# A helical minibinder on a MarR family regulator

The surface covered by this binder ran from a proline-containing loop, over the start of the adjoining helix, and along one face of a second helix. It offered exposed backbone, small side chains and a few charged groups. The target was a DNA-binding MarR family transcriptional regulator from Actinomycetes, and the 77-residue binder laid two helices against it.

Target sequence: MRQDEKPVSGPAPTGADPLVRLADAVLHVERKLRAYPLQDPAVAPLSPLECLVLLHIDANPGVAPSGLASGLSLTSSNASTALRGLIAKGQIERRPDPADRRAARLHLTEEAARSVGIVRGMYRDLLGSLDLPAEDVLTTVRTLQAIDTALSDPARS

Starting binder: SKKVREAIEAVLFVTQFIEEYEKNYVNYTKYLKKNPGNEQAQKFLEITKRALKMYSEDREKVKKELIEAIEEALKEQ

Folding the sequences together gives this model.
């Protein structure tokens, strides 16, 4: 039962279920990355969610809007809002699918690709400064990607 | 109702965008006071102003949809 208003000071205590500790750790790290100031005048003015959208499209060029919404757990209305803003700001292009001209496929513009490169560089510098063992980093990525894939399964919803 | 909940979520979503762009507006304004000739920062300040206008208009539209959803739900009682 969550009843104590415990300050946000770190992951769950040692001795808690390792799966609970994993969830707690992910939540704490995400908050700190989100709060990390991305104050580079070369980067277009993007919200943290907009950055996540661009990173997703960079990794999945040609994704349909519905695929973006499901991949990021956004409602169709919220995905439309984010896409409209990014298109208006010159960050995303919609292209017709050559195989189905009724389908839209999402691609980054050159300006967005440059901004994504800068954002990735900032995260690389931040996390690189921590001097983490490479094998621990790779294992963590693999585990988090497996969790993300499993939680994106519609059968779980 | 589900329609009311979805409209509330949409209002909160666009409000979060507005709040984030207001922070950007403040940050670029401060930067430009110290660096008044920076053309890229001037461009990004103008983009930020346009985004705030656009999302403010979106919020008003979604607020109307929320009011309509509430009125519709009350008629069904």
């Amino acid at each position: 039962m969550r009843q104590d208003e415990k300050p946000v000071s770190g992951p769950a205590p040692t001795g808690a279920d390792p799966l609970v500790r994993l969830a707690d750790a992910v939540l704490h790290v995400e908050r700190k990355l989100r709060a990390y100031p991305l104050q580079d005048p070369a980067v277009a003015p993007l919200s943290p969610l907009e950055c996540l959208v661009l990173l997703h499209i960079d990794a999945n060029p040609g994704v349909a809007p519905s695929g973006l919404a499901s991949g990021l757990s956004l409602t169709s209305s919220n995905a439309s809002t984010a896409l409209r803003g990014l298109i208006a700001k010159g960050q995303i292009e919609r292209r017709p699918d050559p195989a189905d001209r009724r389908a839209a496929r999402l691609h980054l513009t050159e300006e967005a690709a440059r901004s994504v490169g800068i954002v990735r560089g900032m995260y690389r510098d931040l996390l690189g400064s921590l001097d983490l063992p490479a094998e621990d980093v790779l294992t963590t990525v693999r585990t988090l990607q497996a969790i993300d894939t499993a939680l994106s399964d519609p059968a779980r919803s | 109702s589900k329609k009311v909940r979805e409209a509330i979520e949409a209002v909160l979503f666009v409000t979060q965008f507005i709040e984030e762009y207001e922070k950007n507006y403040v940050n670029y304004t401060k930067y430009l006071k110290k660096n008044p000739g920076n053309e890229q920062a001037q461009k990004f300040l103008e983009i930020t102003k346009r985004a705030l206008k656009m999302y403010s208009e979106d919020r008003e539209k979604v607020k109307k949809e929320l009011i309509e959803a509430i009125e519709e739900a009350l008629k069904e009682q």

All structures and binding effects described here, however plausible, were computed rather than measured. A script chose the replacements, and each variant was built on and compared with the best design so far, the incumbent. Replacements always refer to the binder, and because they came in pairs, each outcome belongs to the pair.

## The loop and the helical face

The pair F44N and D58T was predicted to be an improvement. On the binder's second helix, F44 had lain across the target loop from P41 to P45. Asparagine stayed against P45 and hydrogen-bonded to the backbone of P41 and V43, a reasonable match for a loop with exposed peptide groups. Farther along, binder T58 replaced the aspartate's salt bridge to target R84 with a hydrogen bond.

Binder V14 and Y55 also gained contact with target T81 and G85, respectively, while binder K43 lost its salt bridge to target E111. Both replacements were carried forward.

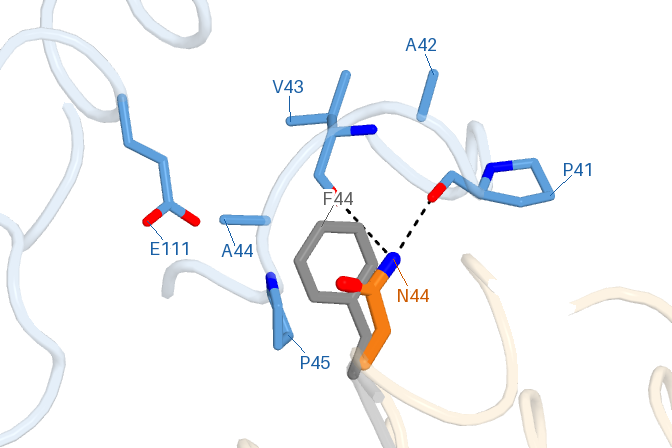
F44N beside the target loop from P41 to P45, with the old side chain in gray, the new one in orange and target residues in blue. These views use one predicted model apiece and draw its polar contacts as dashes; the description keeps to bonds found in a majority of the models.

T48S with Y55F disfavored binding in the prediction. Binder T48 had only grazed target P45, and serine made no lasting contact. Phenylalanine at 55 still rested on target T81 and G85 but lacked the hydroxyl that had bonded to target E50. That bond may have mattered, although binder Y21 also lost its packing on E50, and binder N44 and I47 theirs on P45.

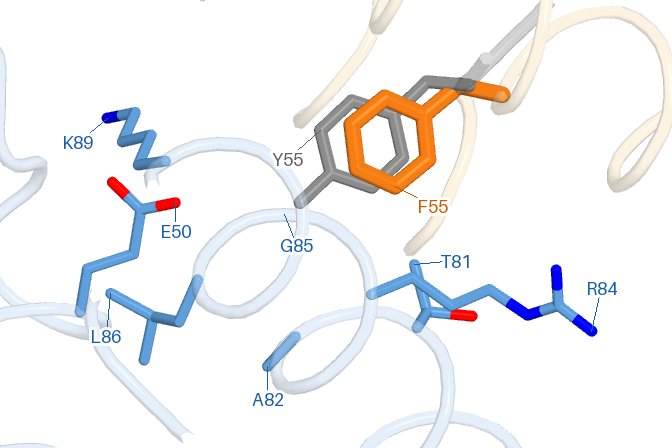
Y55F with target E50, T81, G85 and K89.

With A10F and Y55K introduced, the computed verdict was severe impairment. Binder A10 had sat at the fringe of target S77 and N78, while Y55 had linked target E50 to the patch at T81 and G85. The variant could not be placed reliably, so its contacts are unknown. Lysine may have been a poor substitute for the ring and its hydroxyl, or phenylalanine too bulky at position 10.

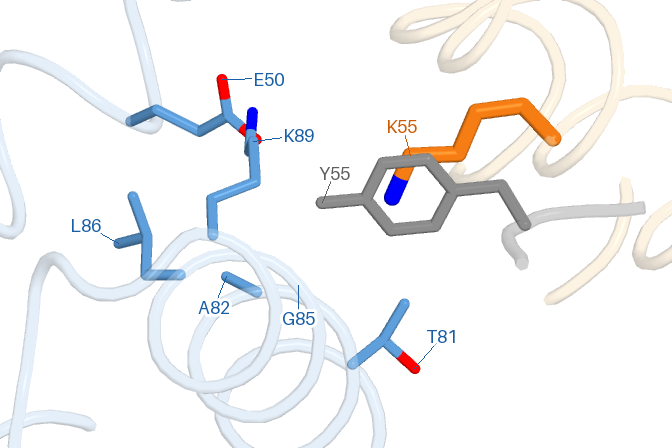
Y55K among target E50, T81, G85 and K89.

One would expect the F13Q and A51M variant to bind far more tightly than the incumbent. On the binder's first helix, F13 had touched target L49, L74, N78 and T81, of which glutamine kept L49 and N78. On the second, A51 had scarcely reached target K89, whereas methionine lay against both G85 and K89. Glycine leaves a hollow on a helix surface, and a long, flexible side chain plausibly filled it.

Binder R50 also gained a hydrogen bond to the backbone of target A88, while the recently acquired contacts of binder V14 and Y55 disappeared. This variant became the incumbent, carrying Q13, N44, M51 and T58.

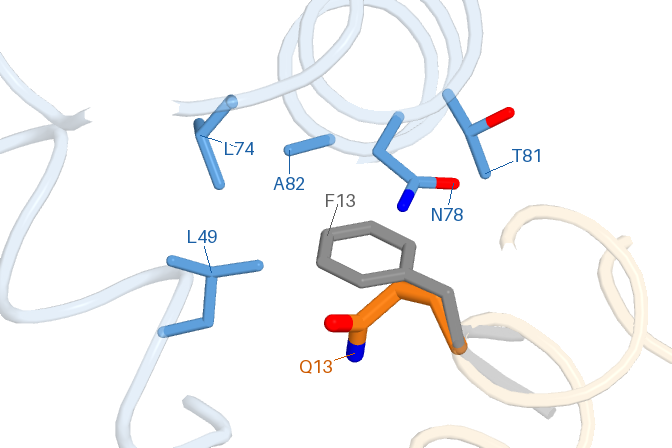
F13Q facing target L49, L74, N78 and T81.

## Around target E50, G85 and K89

Y21L with I47E was predicted to be a major setback. Binder Y21 had tied the site together, packing against target P45 and E50 and hydrogen-bonding to the P45 backbone, E50 and K89. Binder I47 had rested on target P45 and K89. No dependable pose emerged, but leucine cannot make the tyrosine's side-chain hydrogen bonds, and glutamate put a charge where a nonpolar group had packed.

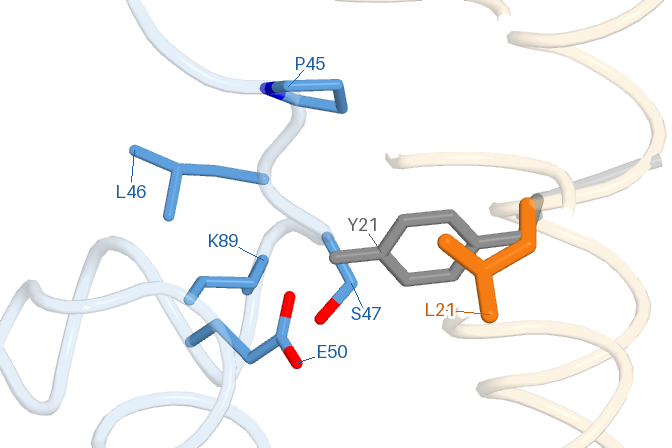
Y21L, laid onto the earlier design's pose, with target P45, E50 and K89.

Y21I together with T58Q strongly disfavored modelled binding. Isoleucine at 21 held no consistent contact, and the binder shifted. Its Q58 left target R84 to bond with S77, N78 and T81, while its A10 and Q13 found partners around target S73, T75 and N78. These new hydrogen bonds apparently did not make up for losing the tyrosine and the original seating.

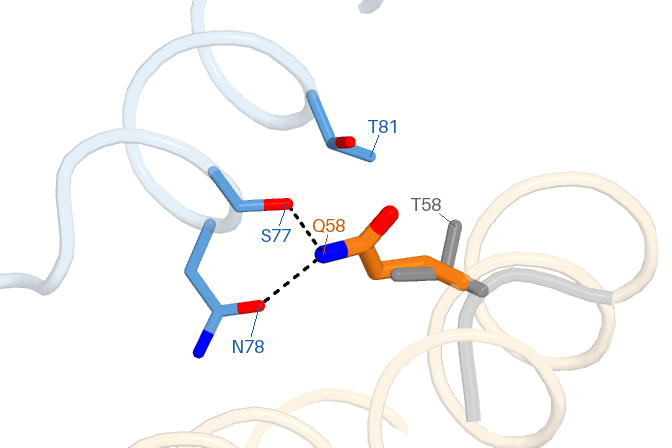
T58Q with target S77, N78 and T81, the old binder laid onto the new pose.

For M51T and T58N, the predicted verdict was a large impairment. Threonine at 51 still met target K89 but no longer covered G85, probably for lack of reach. Asparagine at 58, though polar, only brushed target T81 and R84 and did not reproduce the threonine's hydrogen bond. Binder Q13 also came away from target L49.

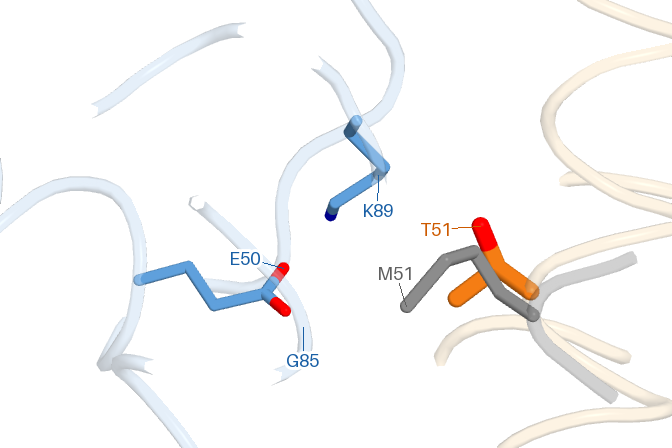
M51T near target E50, G85 and K89.

The N24H and M51F variant would be expected to bind much more weakly than the incumbent. Binder N24 had hydrogen-bonded to target Q39; histidine instead lay on P45 and bonded to the L46 backbone. Phenylalanine at 51 kept target G85 and K89 and added A88. However, binder R50 lost its bond to A88, and binder M54 lost target R84 and G85, suggesting that the rigid ring crowded its neighbors.

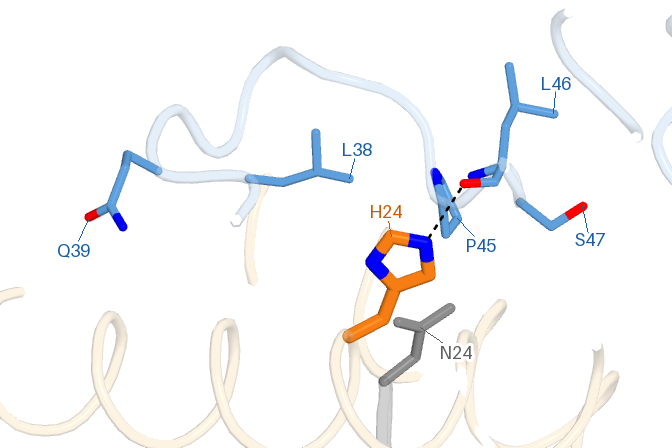
N24H with target Q39, P45 and L46.

## Along the binder's first helix

Q13S with R50W was a likely setback in the prediction. Serine at 13 gave up target L49 for hydrogen bonds to N78, T81 and the S77 backbone. Tryptophan at 50 leaned on target A88 without the arginine's backbone bond. Although binder N24 and Y55 gained bonds to the target backbone, binder M54 lost target G85 and binder T58 lost target R84. Gains along one helix may have come at the other's expense.

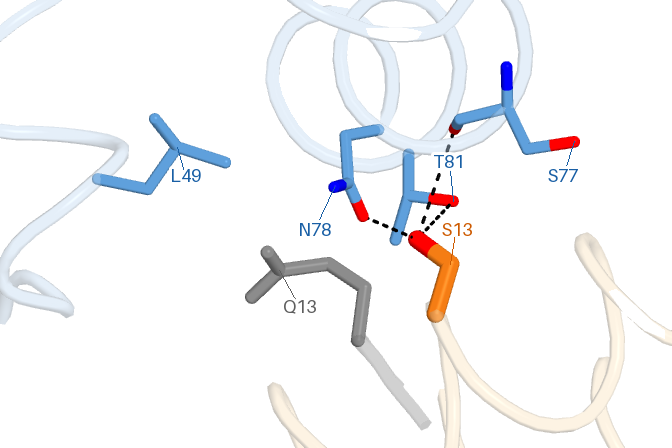
Q13S beside target L49, S77, N78 and T81.

E20I and I47V together were computed to disfavor binding heavily. Binder E20 had lain against target S47 and P48, and isoleucine kept only S47. Valine at binder position 47 preserved the contacts with target P45 and K89. Farther away, binder M54 and T58 both let go of target R84. The modest local changes do not readily explain so large an effect.

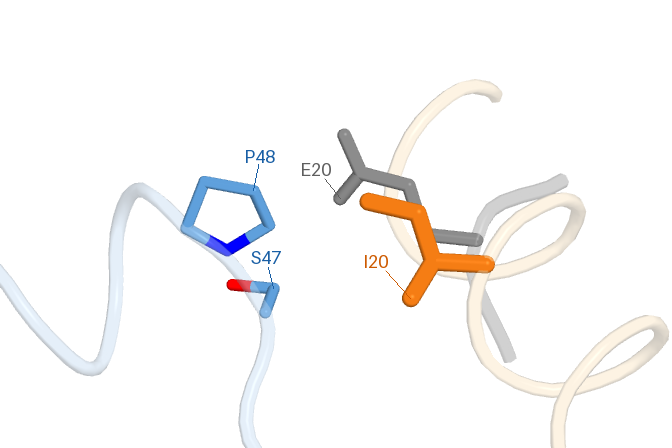
E20I next to target S47 and P48.

When N24D and Y28A were introduced, the modelled result was severe impairment. The incumbent had used N24 to bond with target Q39 and Y28 to cover target P45. The variant had no trustworthy placement. Aromatic rings pack well on proline, so trimming Y28 could have been costly, but the new charge at 24 may also have contributed.

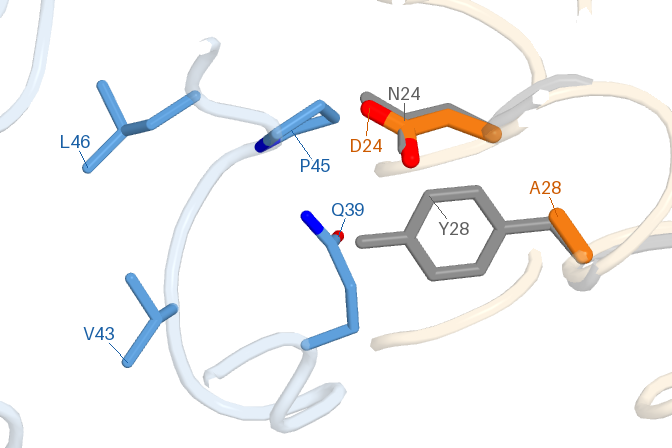
N24D and Y28A, laid onto the earlier design's pose, with target Q39, V43, P45 and L46.

One would expect E9Y with N24E to bind more weakly than the incumbent. Binder E9 had hardly engaged target T75 and N78, whereas tyrosine rested on T75 and bonded to the S73 backbone. Glutamate at 24 lost the bond to target Q39 and merely skimmed P45 through P48. Binder A10 and Q13 gained contacts near the new tyrosine, but Q13 lost target L49, and binder F17 lost target S47 and T81. The helix seemed to trade central packing for peripheral contacts.

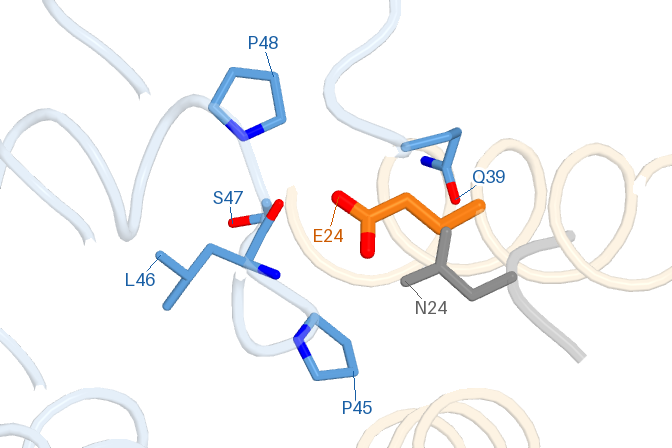
N24E with target Q39 and the stretch from P45 to P48.

Q13S with M54Y was predicted to be a serious setback. Serine again exchanged target L49 for hydrogen bonds to S77, N78 and T81. Binder M54 had covered target R84 and G85, while tyrosine met R84 and A88. Binder I47 lost target K89, and binder T58 its bond to R84. Since Q13S had fared less badly alongside R50W, the bulky ring at 54 may have added to the cost.

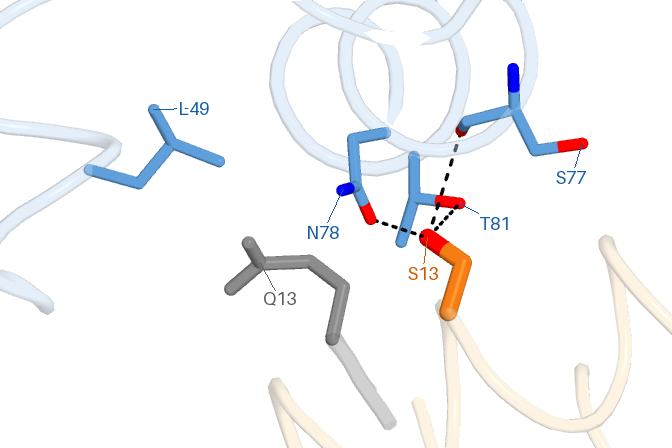
Q13S and the surrounding target residues L49, S77, N78 and T81.

## The center of the site and its flanks

Y21Q combined with Y28K sharply disfavored predicted binding. Both binder tyrosines had packed against target P45, and Y21 had also bonded to target E50 and K89. The complex was too uncertain to assign new contacts. Flexible polar chains presumably could not supply the flat surfaces that the rings had offered the proline.

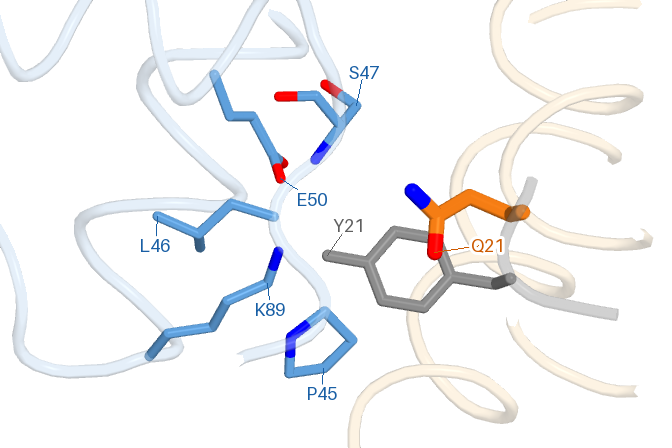
Y21Q among target P45, L46, S47, E50 and K89.

With F17K and Y31I in place, the computed verdict was a large impairment. Binder F17 had sat between the target helices, touching S47, L49, E50, T81 and A82, and binder Y31 had covered target P41. No convincing pose was found. Partly burying a lysine at 17 would probably be expensive, though its effect cannot be separated from losing the ring at 31.

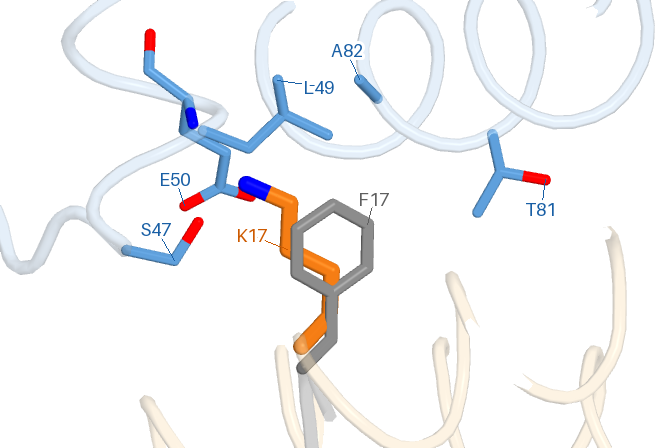
F17K, laid onto the earlier design's pose, with target S47, L49, E50, T81 and A82.

The Q13N and M51I variant would be expected to hold the target far more weakly. The shorter amide at 13 hydrogen-bonded to target N78 but no longer reached L49. Isoleucine at 51, like threonine before it, kept target K89 and lost G85. This suggests that hydrophobicity alone was insufficient there, and that methionine's unbranched length mattered.

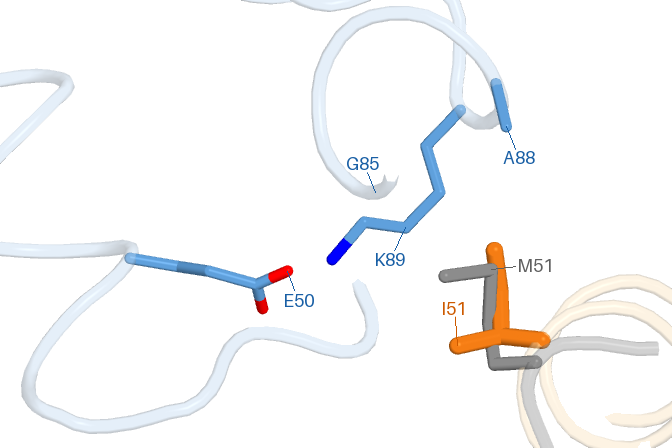
M51I with target E50, G85, A88 and K89.

Y21E with T58V came out as a major predicted setback. Glutamate at 21 formed a salt bridge with target K89, but it also brought a negative charge close to target E50, where the neutral tyrosine had bonded to both. Valine at 58 resembled threonine in shape but lacked a hydroxyl for target R84. Binder M51 gained target A88, while binder E20 and M54 lost target P48 and G85, respectively.

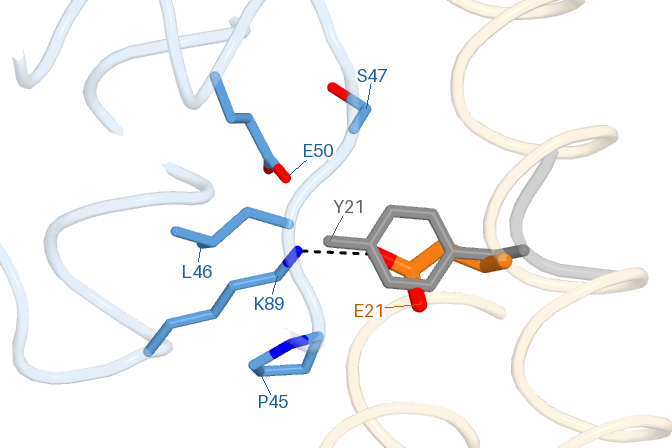
Y21E near target P45, E50 and K89.

F17M with E20D favored binding in the prediction. Methionine at 17 kept target E50 and A82 while giving up S47, L49 and T81, and aspartate at 20 retained the glutamate's contacts with target S47 and P48. Neighboring binder Y21 gained packing against target L46 and S47. The smaller side chains may have let that tyrosine settle more closely, and the variant became the incumbent.

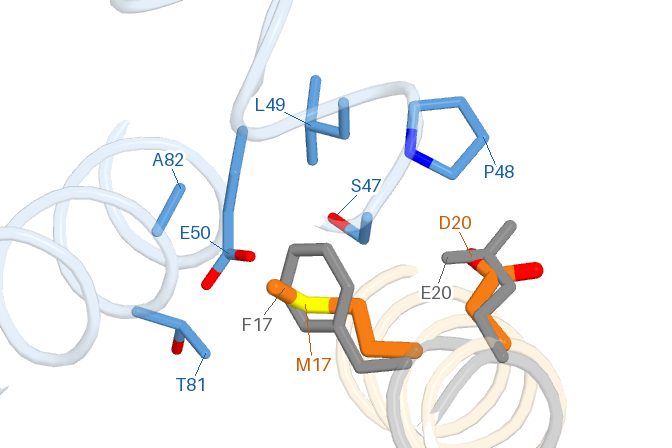
F17M and E20D with target S47, P48, L49, E50, T81 and A82.

## The interface as a whole

The best design overall carried F13Q, F17M, E20D, F44N, A51M and D58T. It was predicted to bind far better than the starting design, with a confidently modelled interface.

Final binder: SKKVREAIEAVLQVTQMIEDYEKNYVNYTKYLKKNPGNEQAQKNLEITKRMLKMYSETREKVKKELIEAIEEALKEQ

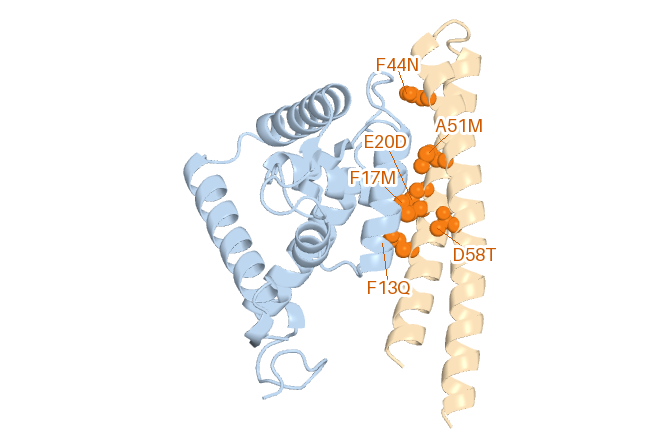
The final complex, with the target in pale blue, the binder in pale orange and the side chains that differ from the start as orange spheres.

At the center, the predictions favor tyrosine at binder position 21, with its ring on the target loop and hydrogen bonds to target E50 and K89. Every variant that replaced it fared far worse, although each carried a second replacement. They also favor binder Y55 bonding to E50, and methionine at 17 paired with aspartate at 20. Along the loop, the preferred arrangement had binder Y28, Y31 and I47 against the target's prolines and a small amide at 44 bonding to its backbone; no variant that replaced binder N24 came out ahead.

On the target's helical face, the predictions favor glutamine at binder position 13, long enough to span target L49 and N78, and flexible methionines at binder positions 51 and 54 over target G85. Polar side chains flanked that patch, with binder R50 bonding to the backbone of target A88 and binder T58 to target R84.

Within the limits of paired replacements, the predictions argue against lysine at binder positions 17 or 55, an acid at 21, removing the ring at 28, and branched or aromatic side chains at 51. They also disfavor new contacts at the rim when these come at the expense of packing in the center.